Interviewer: The target is small ubiquitin-related modifier: MSDQEAKPSTEDLGDKKEGEYIKLKVIGQDSSEIHFKVKMTTHLKKLKESYCQRQGVPMNSLRFLFEGQRIADNHTPKELGMEEEDVVEVYQEQTGVTQGFRHSTSLEHTEI

The starting nanobody is: EVQLVESGGGLVQAGGSLRLSCVASGITIDDDEMAWYRQPPGNERDWVATIEGGSTNYADSVKGRFTVSRDNAKNTLYLQMNSLEPEDTATYYCWDGDFDIWGQGTLVTVSS

The predicted pose of the binder on its target:
């Protein structure tokens, strides 16, 4: 009995998985675009992390919107009804007055 | 830029061992569905092994000889290949299934 069914994880062989992935356009305030191909069931935290890593900023410094609504970490493209070529808009998080305190501590450390 | 870069391929005698590495940049691979595939010369790309969360699966042809693992601190996926056979000769590709990203491949040649 020659039995060669490897149990392949073939769900993601690209030629057979229509609609499992979508391309999203992530647009920053500088009008730059980064495109992400993501699985419809991936938590969008992964997209947000990748964007922030590329931009060199902390995760909590940006907010990500789809159709005017904030994208939570556990949202998926499927849950939000996202489709191919949909746009995710990126904005700075609004912070109150904490910026001033940071400036005073960094002023003194590297005197030459 | 999101990339997967494989390394560790080369020429090895039958019965030998190699460890392949796949280093990710621009994403974190924690808990992603990831897999190794291989393409023998003149043949189709075949599934080899998958890791998703804490689970691993293997093609029958490599079970017991190959081990897939991941080191999240190094953002790296590994394939430990033991007891290599000439039939293992192929270009080995790393794949991230959450983003549908492929590496460029690393060539493994097993001589008799």

Designer: All structures and effects here come from a prediction model rather than measurement, and real binding may differ.

Interviewer: Numbering sequentially along each chain, the first mutant carries T50H and D100W. What happens?

Designer: Binder Thr50, in CDR2, has no steady partner, while Asp100, in CDR3, lies against target Tyr21 and forms a salt bridge with Lys37. The pair is predicted to diminish binding sharply. His50 stays unengaged. Trp100 spreads across target Leu13, Lys17, Tyr21 and Lys37, and binder Asp98 gains a salt bridge to target Lys39. Losing the Lys37 bridge may outweigh these gains, though neither change is isolated.

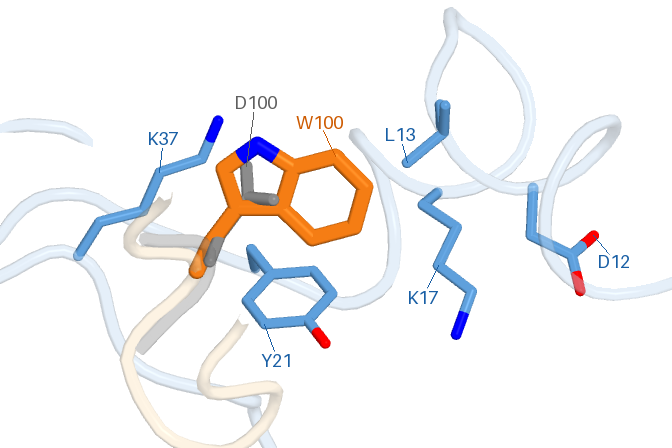
D100W with target Leu13, Lys17, Tyr21 and Lys37, showing the old side chain in gray, the new in orange and target residues in blue. Dashes in these pictures mark polar contacts in a single prediction; the text follows the consensus of the predictions, so the two can differ.

Interviewer: What about D30S with E33R, in CDR1?

Designer: Binder Asp30 grazes target Lys46, and Glu33 forms a salt bridge with target Lys39. Predicted binding is greatly diminished, and the complex cannot be placed reliably. Arginine probably repels the lysine that glutamate attracts, although D30S may contribute.

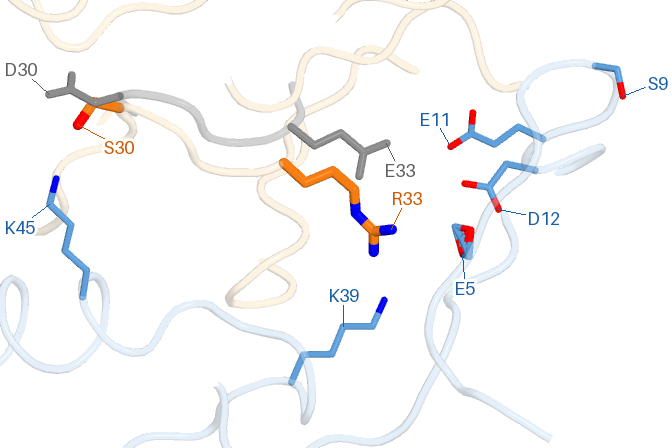
E33R and D30S with target Ser9, Glu11, Lys39 and Lys45.

Interviewer: And T50V with D98F?

Designer: Unlike the idle Thr50, binder Asp98 makes a backbone-to-backbone hydrogen bond with target Lys39. These changes are expected to diminish binding severely, leaving no trustworthy arrangement. A bulky ring may keep the two backbones from meeting, but this mutant cannot separate the changes.

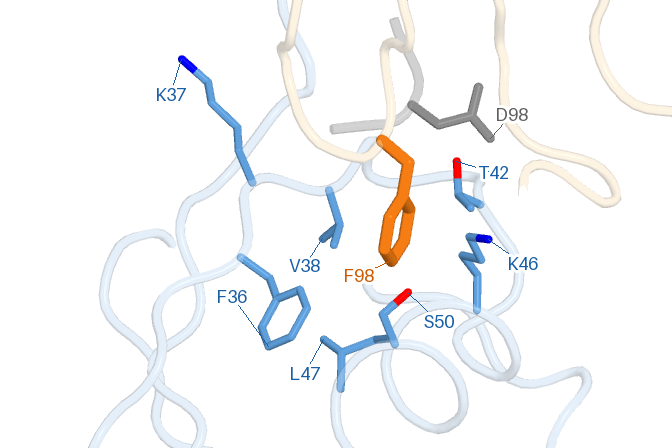
D98F with target Val38, Thr42 and Lys46.

Interviewer: I27L alters a CDR1 residue that only brushes target Ser50 and Gln53. How does it fare?

Designer: Predicted binding is about the same, so the starting design remains the incumbent. The binder shifts, with Leu27 making a backbone hydrogen bond to target Gln53 and binder Thr28 also bonding to it. Such bonds may merely replace bonds to water.

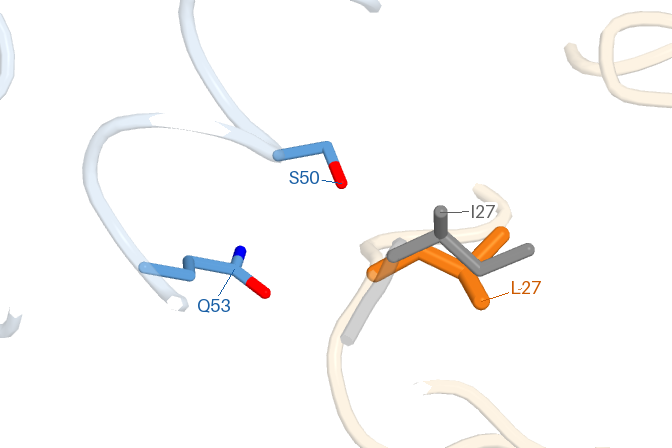
I27L with target Ser50 and Gln53.

Interviewer: What do T50I and D100E do?

Designer: Of the two old residues, only Asp100 engages the target, at Tyr21 and Lys37. The mutant is predicted to diminish binding. The binder moves, yet Glu100 keeps both packing and salt bridge, and Ile50 finds no partner. The contacts do not explain the loss.

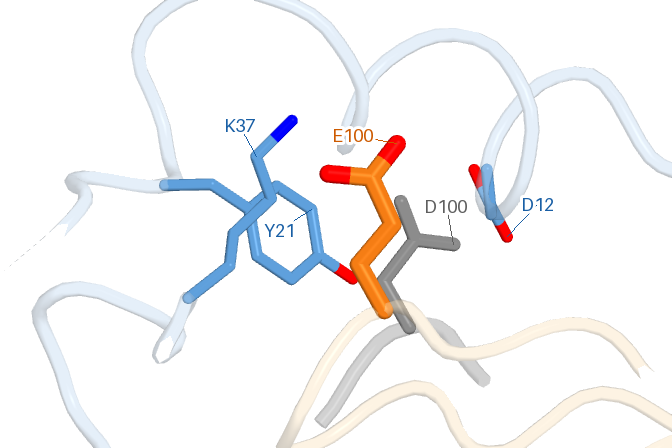
D100E with target Asp12, Tyr21 and Lys37.

Interviewer: How about G26P with D32S, both in CDR1?

Designer: Gly26 has a backbone hydrogen bond to target Ser50, and Asp32 a salt bridge to target Lys46. Computed binding diminishes. In a shifted complex, Pro26 bonds to target Gln53 instead, and Ser32 offers Lys46 only a hydrogen bond. Binder Asp98 picks up a bridge to that lysine, and binder Trp102 meets target Lys17. Proline's rigidity or the missing charge could be responsible.

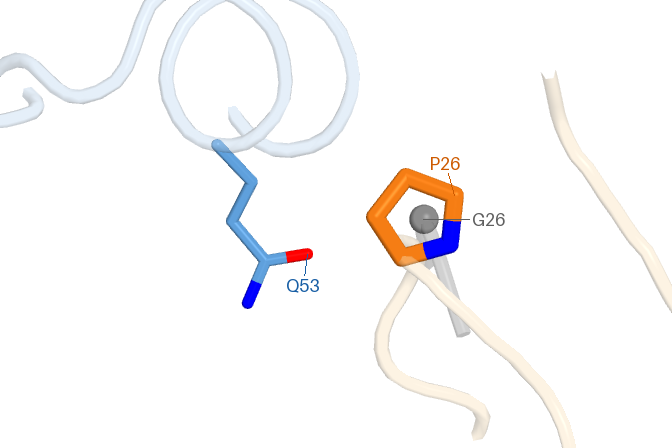
G26P with target Gln53.

Interviewer: What if E33K accompanies D100E?

Designer: The original acids pair with target Lys39 and Lys37, respectively. This is predicted to diminish binding drastically, and no dependable complex emerges. Since Glu100 can keep its bridge, suspicion falls mainly on Lys33, which would face another positive charge.

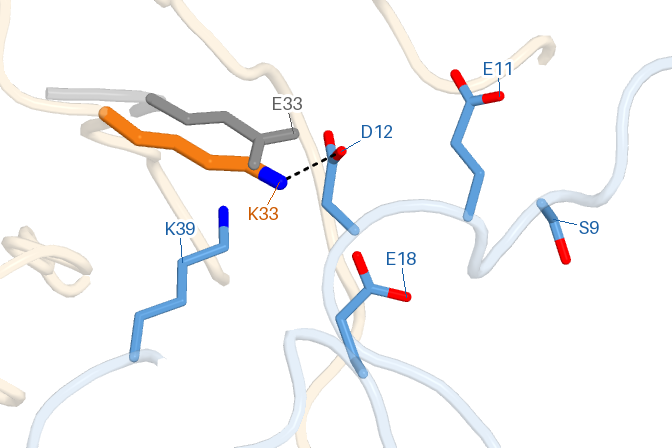
E33K with target Ser9, Glu11 and Lys39.

Interviewer: G26K replaces the glycine that bonds to target Ser50. What follows?

Designer: It is predicted to boost binding, and this mutant becomes the incumbent. Lys26 keeps the backbone bond and rests against target Arg54. As the binder resettles, its Thr28 bonds to target Gln53 and its Asp32 packs against target Lys46. Lysine's long hydrocarbon stem probably covers helix surface that glycine cannot, despite the like charges.

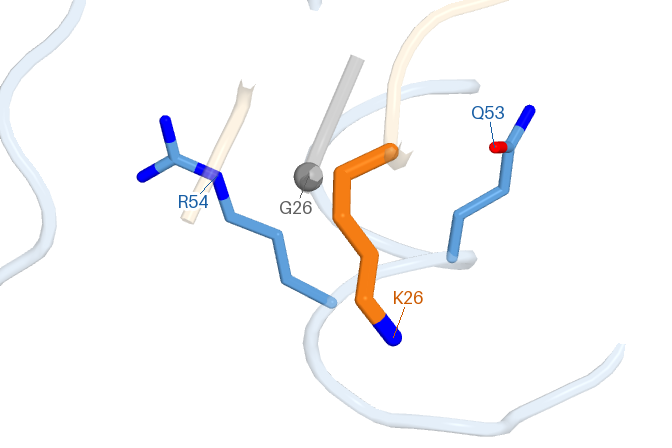
G26K with target Gln53 and Arg54.

Interviewer: With Lys26 carried forward, what does F99D do?

Designer: Phe99, in CDR3, nestles between target Phe36 and Val38 on a strand and Lys46 on the helix. Replacing it is expected to diminish binding greatly, and the binder's placement becomes uncertain. Aspartate likely fails because it removes the ring and brings a charge into a largely nonpolar groove.

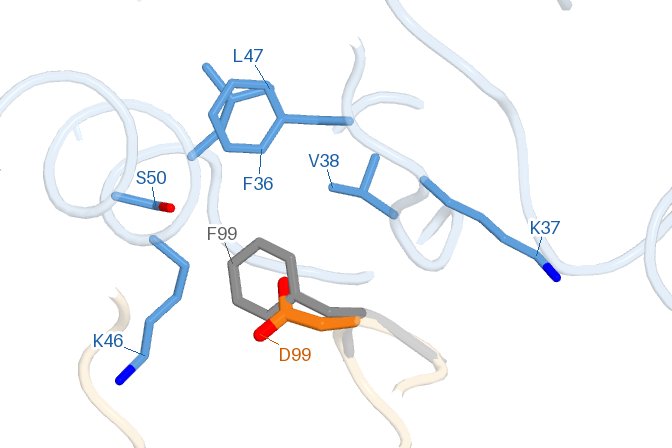
F99D laid onto the earlier design's pose, with target Phe36, Val38, Lys46 and Leu47.

Interviewer: And N57D, at a CDR2 position with no lasting target contact?

Designer: Modelled binding is essentially unchanged, so the incumbent stays. Asp57 also finds no partner, which probably explains the indifference, although the binder shifts and its Asp98 loses a backbone hydrogen bond to target Thr42.

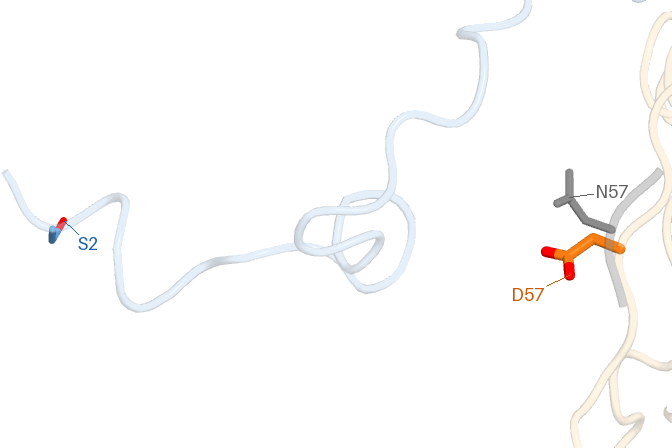
N57D with target Ser2.

Interviewer: What about D98F alone?

Designer: In the incumbent, Asp98 pairs with the backbone of target Lys39 and both packs against and hydrogen bonds to target Thr42. Phenylalanine is predicted to diminish binding steeply, with no credible docking. This change therefore does harm without T50V, presumably because the spot suits a small polar side chain.

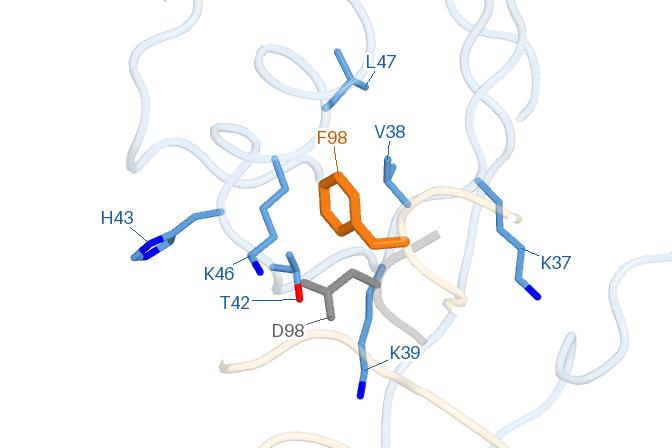
D98F with target Lys39, Thr42 and Lys46.

Interviewer: F99L puts leucine where the ring meets target Phe36, Val38 and Lys46. What is the result?

Designer: Predicted binding is heavily diminished, and the complex has no reliable geometry. Being nonpolar is apparently insufficient: the groove seems to need phenylalanine's size and flat shape.

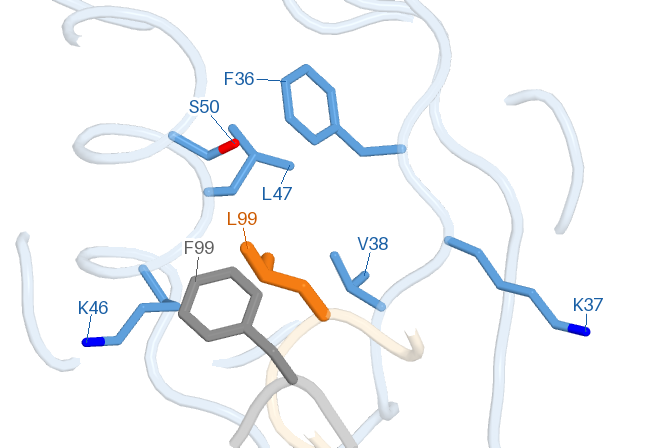
F99L with target Phe36, Val38, Lys46 and Leu47.

Interviewer: How do K26Y and S55L fare?

Designer: Lys26 bonds to target Ser50 and leans on Arg54, while binder Ser55, in CDR2, has no stable contact. Together the changes are predicted to boost binding, and both enter the incumbent. Tyr26 keeps the backbone bond and covers target Gln53 as well as Arg54, though binder Ile27 loses a backbone bond to Gln53. Leu55 stays unengaged, so broader packing by the ring is the likelier cause, but it is not isolated.

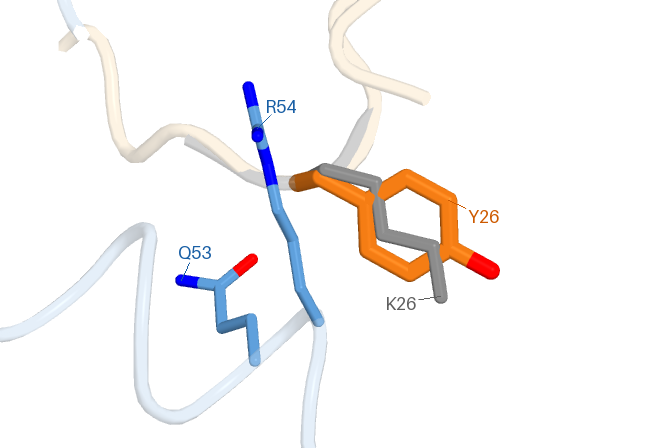
K26Y with target Gln53 and Arg54.

Interviewer: G97D alters the CDR3 glycine that has a backbone hydrogen bond to target Tyr21. What happens?

Designer: Binding is predicted to diminish. Asp97 keeps that bond, adds another to Tyr21, and makes packing contact and a salt bridge with target Lys39. However, it also sits near the negative target Glu20, and the binder moves. Repulsion or crowding may cancel the benefit.

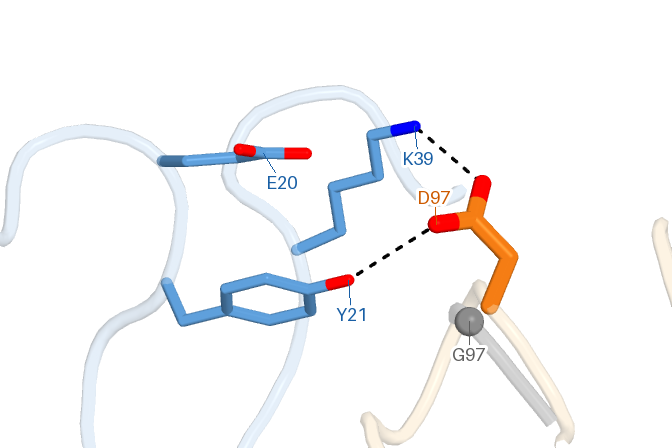
G97D with target Glu20, Tyr21 and Lys39.

Interviewer: And Y26G with G97A?

Designer: Tyr26 engages target Ser50, Gln53 and Arg54, and Gly97 bonds to target Tyr21. The prediction is sharply diminished binding. Gly26 only skims the helix, while Ala97 keeps its backbone bond. The repositioned binder loses the backbone bond from its Thr28 to target Lys46, though its Asp98 now packs there. Removing the ring plausibly hurts, and alanine's methyl group may add strain.

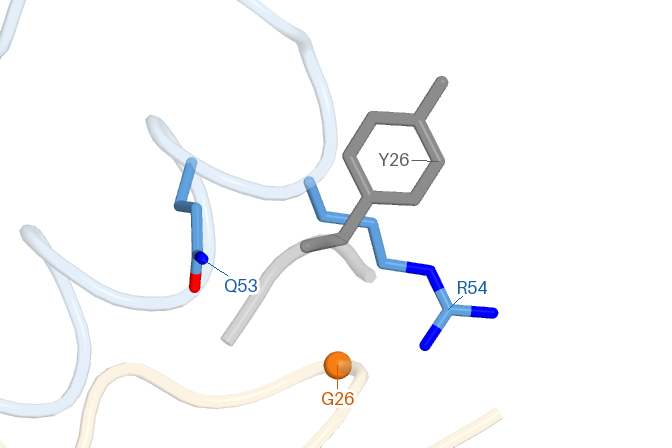
Y26G with target Gln53 and Arg54.

Interviewer: What comes of Y26E with I29Y?

Designer: Tyr26 lies along the target helix, and binder Ile29 just reaches target Lys46. This pair is expected to diminish binding greatly. Glu26 still packs against target Gln53 and Arg54, but its backbone bond moves from Ser50 to Gln53, and Tyr29 makes little contact. In the shifted complex, binder Thr28 loses its Gln53 bond while Asp98 bridges to target Lys39. Glutamate may replace a ring poorly, or Tyr29 may distort the loop.

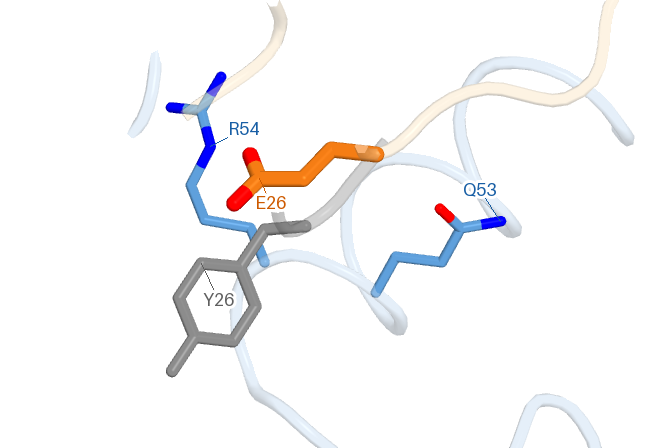
Y26E with target Gln53 and Arg54.

Interviewer: What does G97H do at the glycine bonded to target Tyr21?

Designer: It diminishes computed binding by a wide margin. His97 keeps that bond, hydrogen bonds to target Glu20 and packs against Glu20 and Lys39, while binder Asp100 gains a bridge to target Lys16. But the binder shifts, and its Phe99 loses touch with target Phe36 and Leu47. Bulk here seems to pull the ring partly out of its groove.

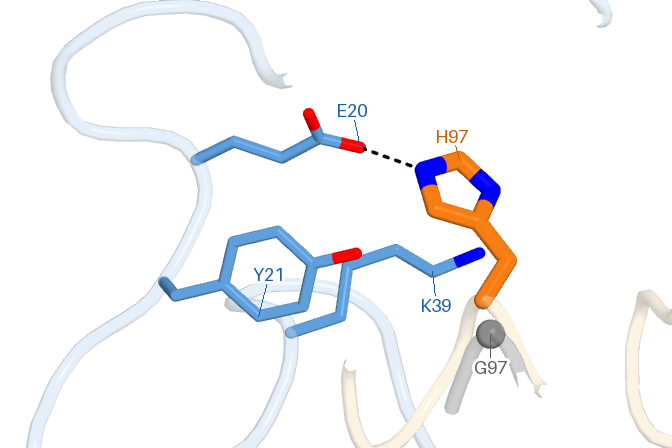
G97H with target Glu20, Tyr21 and Lys39.

Interviewer: Y26F removes the hydroxyl from the ring lying on target Gln53 and Arg54. What is the effect?

Designer: Predicted binding holds about level, and the incumbent keeps tyrosine. Phe26 makes the same contacts, and a shift restores the backbone bond between binder Ile27 and target Gln53. The ring appears to matter more than its hydroxyl.

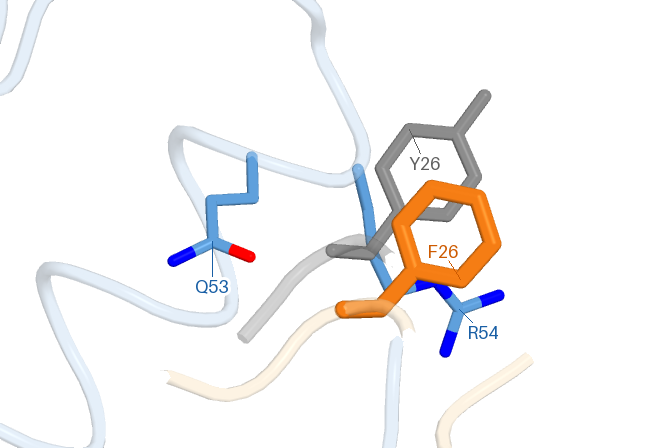
Y26F with target Gln53 and Arg54.

Interviewer: And E33W?

Designer: Glu33 has its salt bridge to target Lys39 and a hydrogen bond to the backbone of target Ser9. Tryptophan is predicted to diminish binding. It packs against Lys39 but makes neither polar link, and as the binder moves, its Asp98 loses a hydrogen bond to target Thr42. Packing seems a poor substitute for complementary charge here.

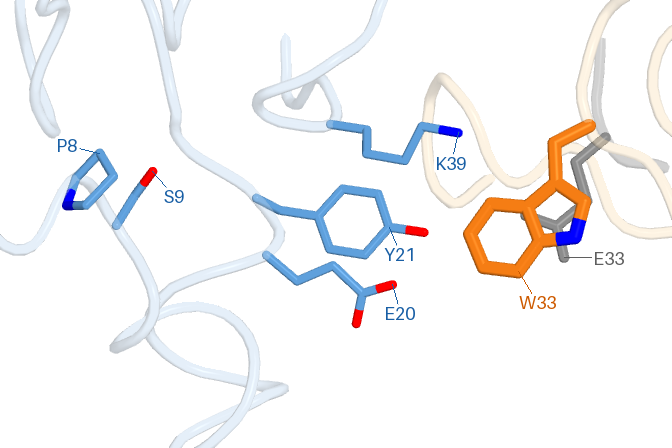
E33W with target Ser9 and Lys39.

Interviewer: Which design is best overall?

Designer: The one carrying G26Y and S55L relative to the start. Together they are predicted to boost binding greatly, with a confidently modelled interface. Its sequence is: EVQLVESGGGLVQAGGSLRLSCVASYITIDDDEMAWYRQPPGNERDWVATIEGGLTNYADSVKGRFTVSRDNAKNTLYLQMNSLEPEDTATYYCWDGDFDIWGQGTLVTVSS

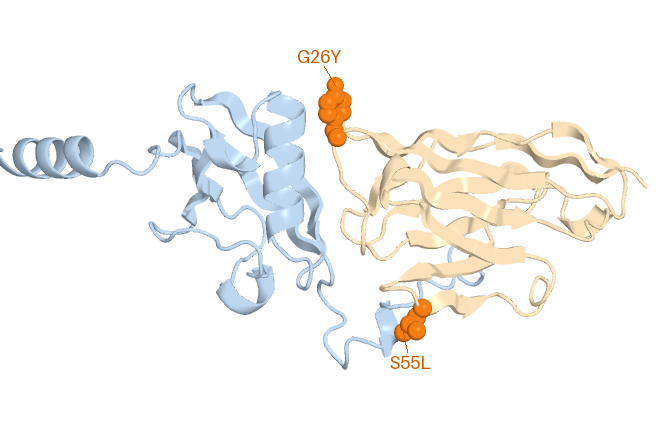
The whole final complex, with the target pale blue, the binder pale orange and side chains that differ from the start as orange spheres.

Interviewer: So what does this target want from a binder?

Designer: The predictions favor an interface carried by CDR3 and CDR1. In CDR3, they favor Phe99 in the groove formed by target Phe36, Val38, Lys46 and Leu47. Around it belong compact residues: Gly97 bonding to target Tyr21, Asp98 to target Lys39 and Thr42, and Asp100 pairing with target Lys37.

In CDR1, they favor acids facing lysines, with Asp31 and Asp32 at target Lys46 and Glu33 at target Lys39. Binder Thr28 hydrogen bonds to the helix, and position 26 does best with an aromatic ring over target Gln53 and Arg54. Framework Tyr37 and Trp47 touch the target's N-terminal stretch, though their importance is untested.

The predictions argue against replacing Phe99, even with leucine, enlarging binder positions 97 or 98, and removing or reversing the charge at 33. Extra contacts seem to be worth little when they disturb this core.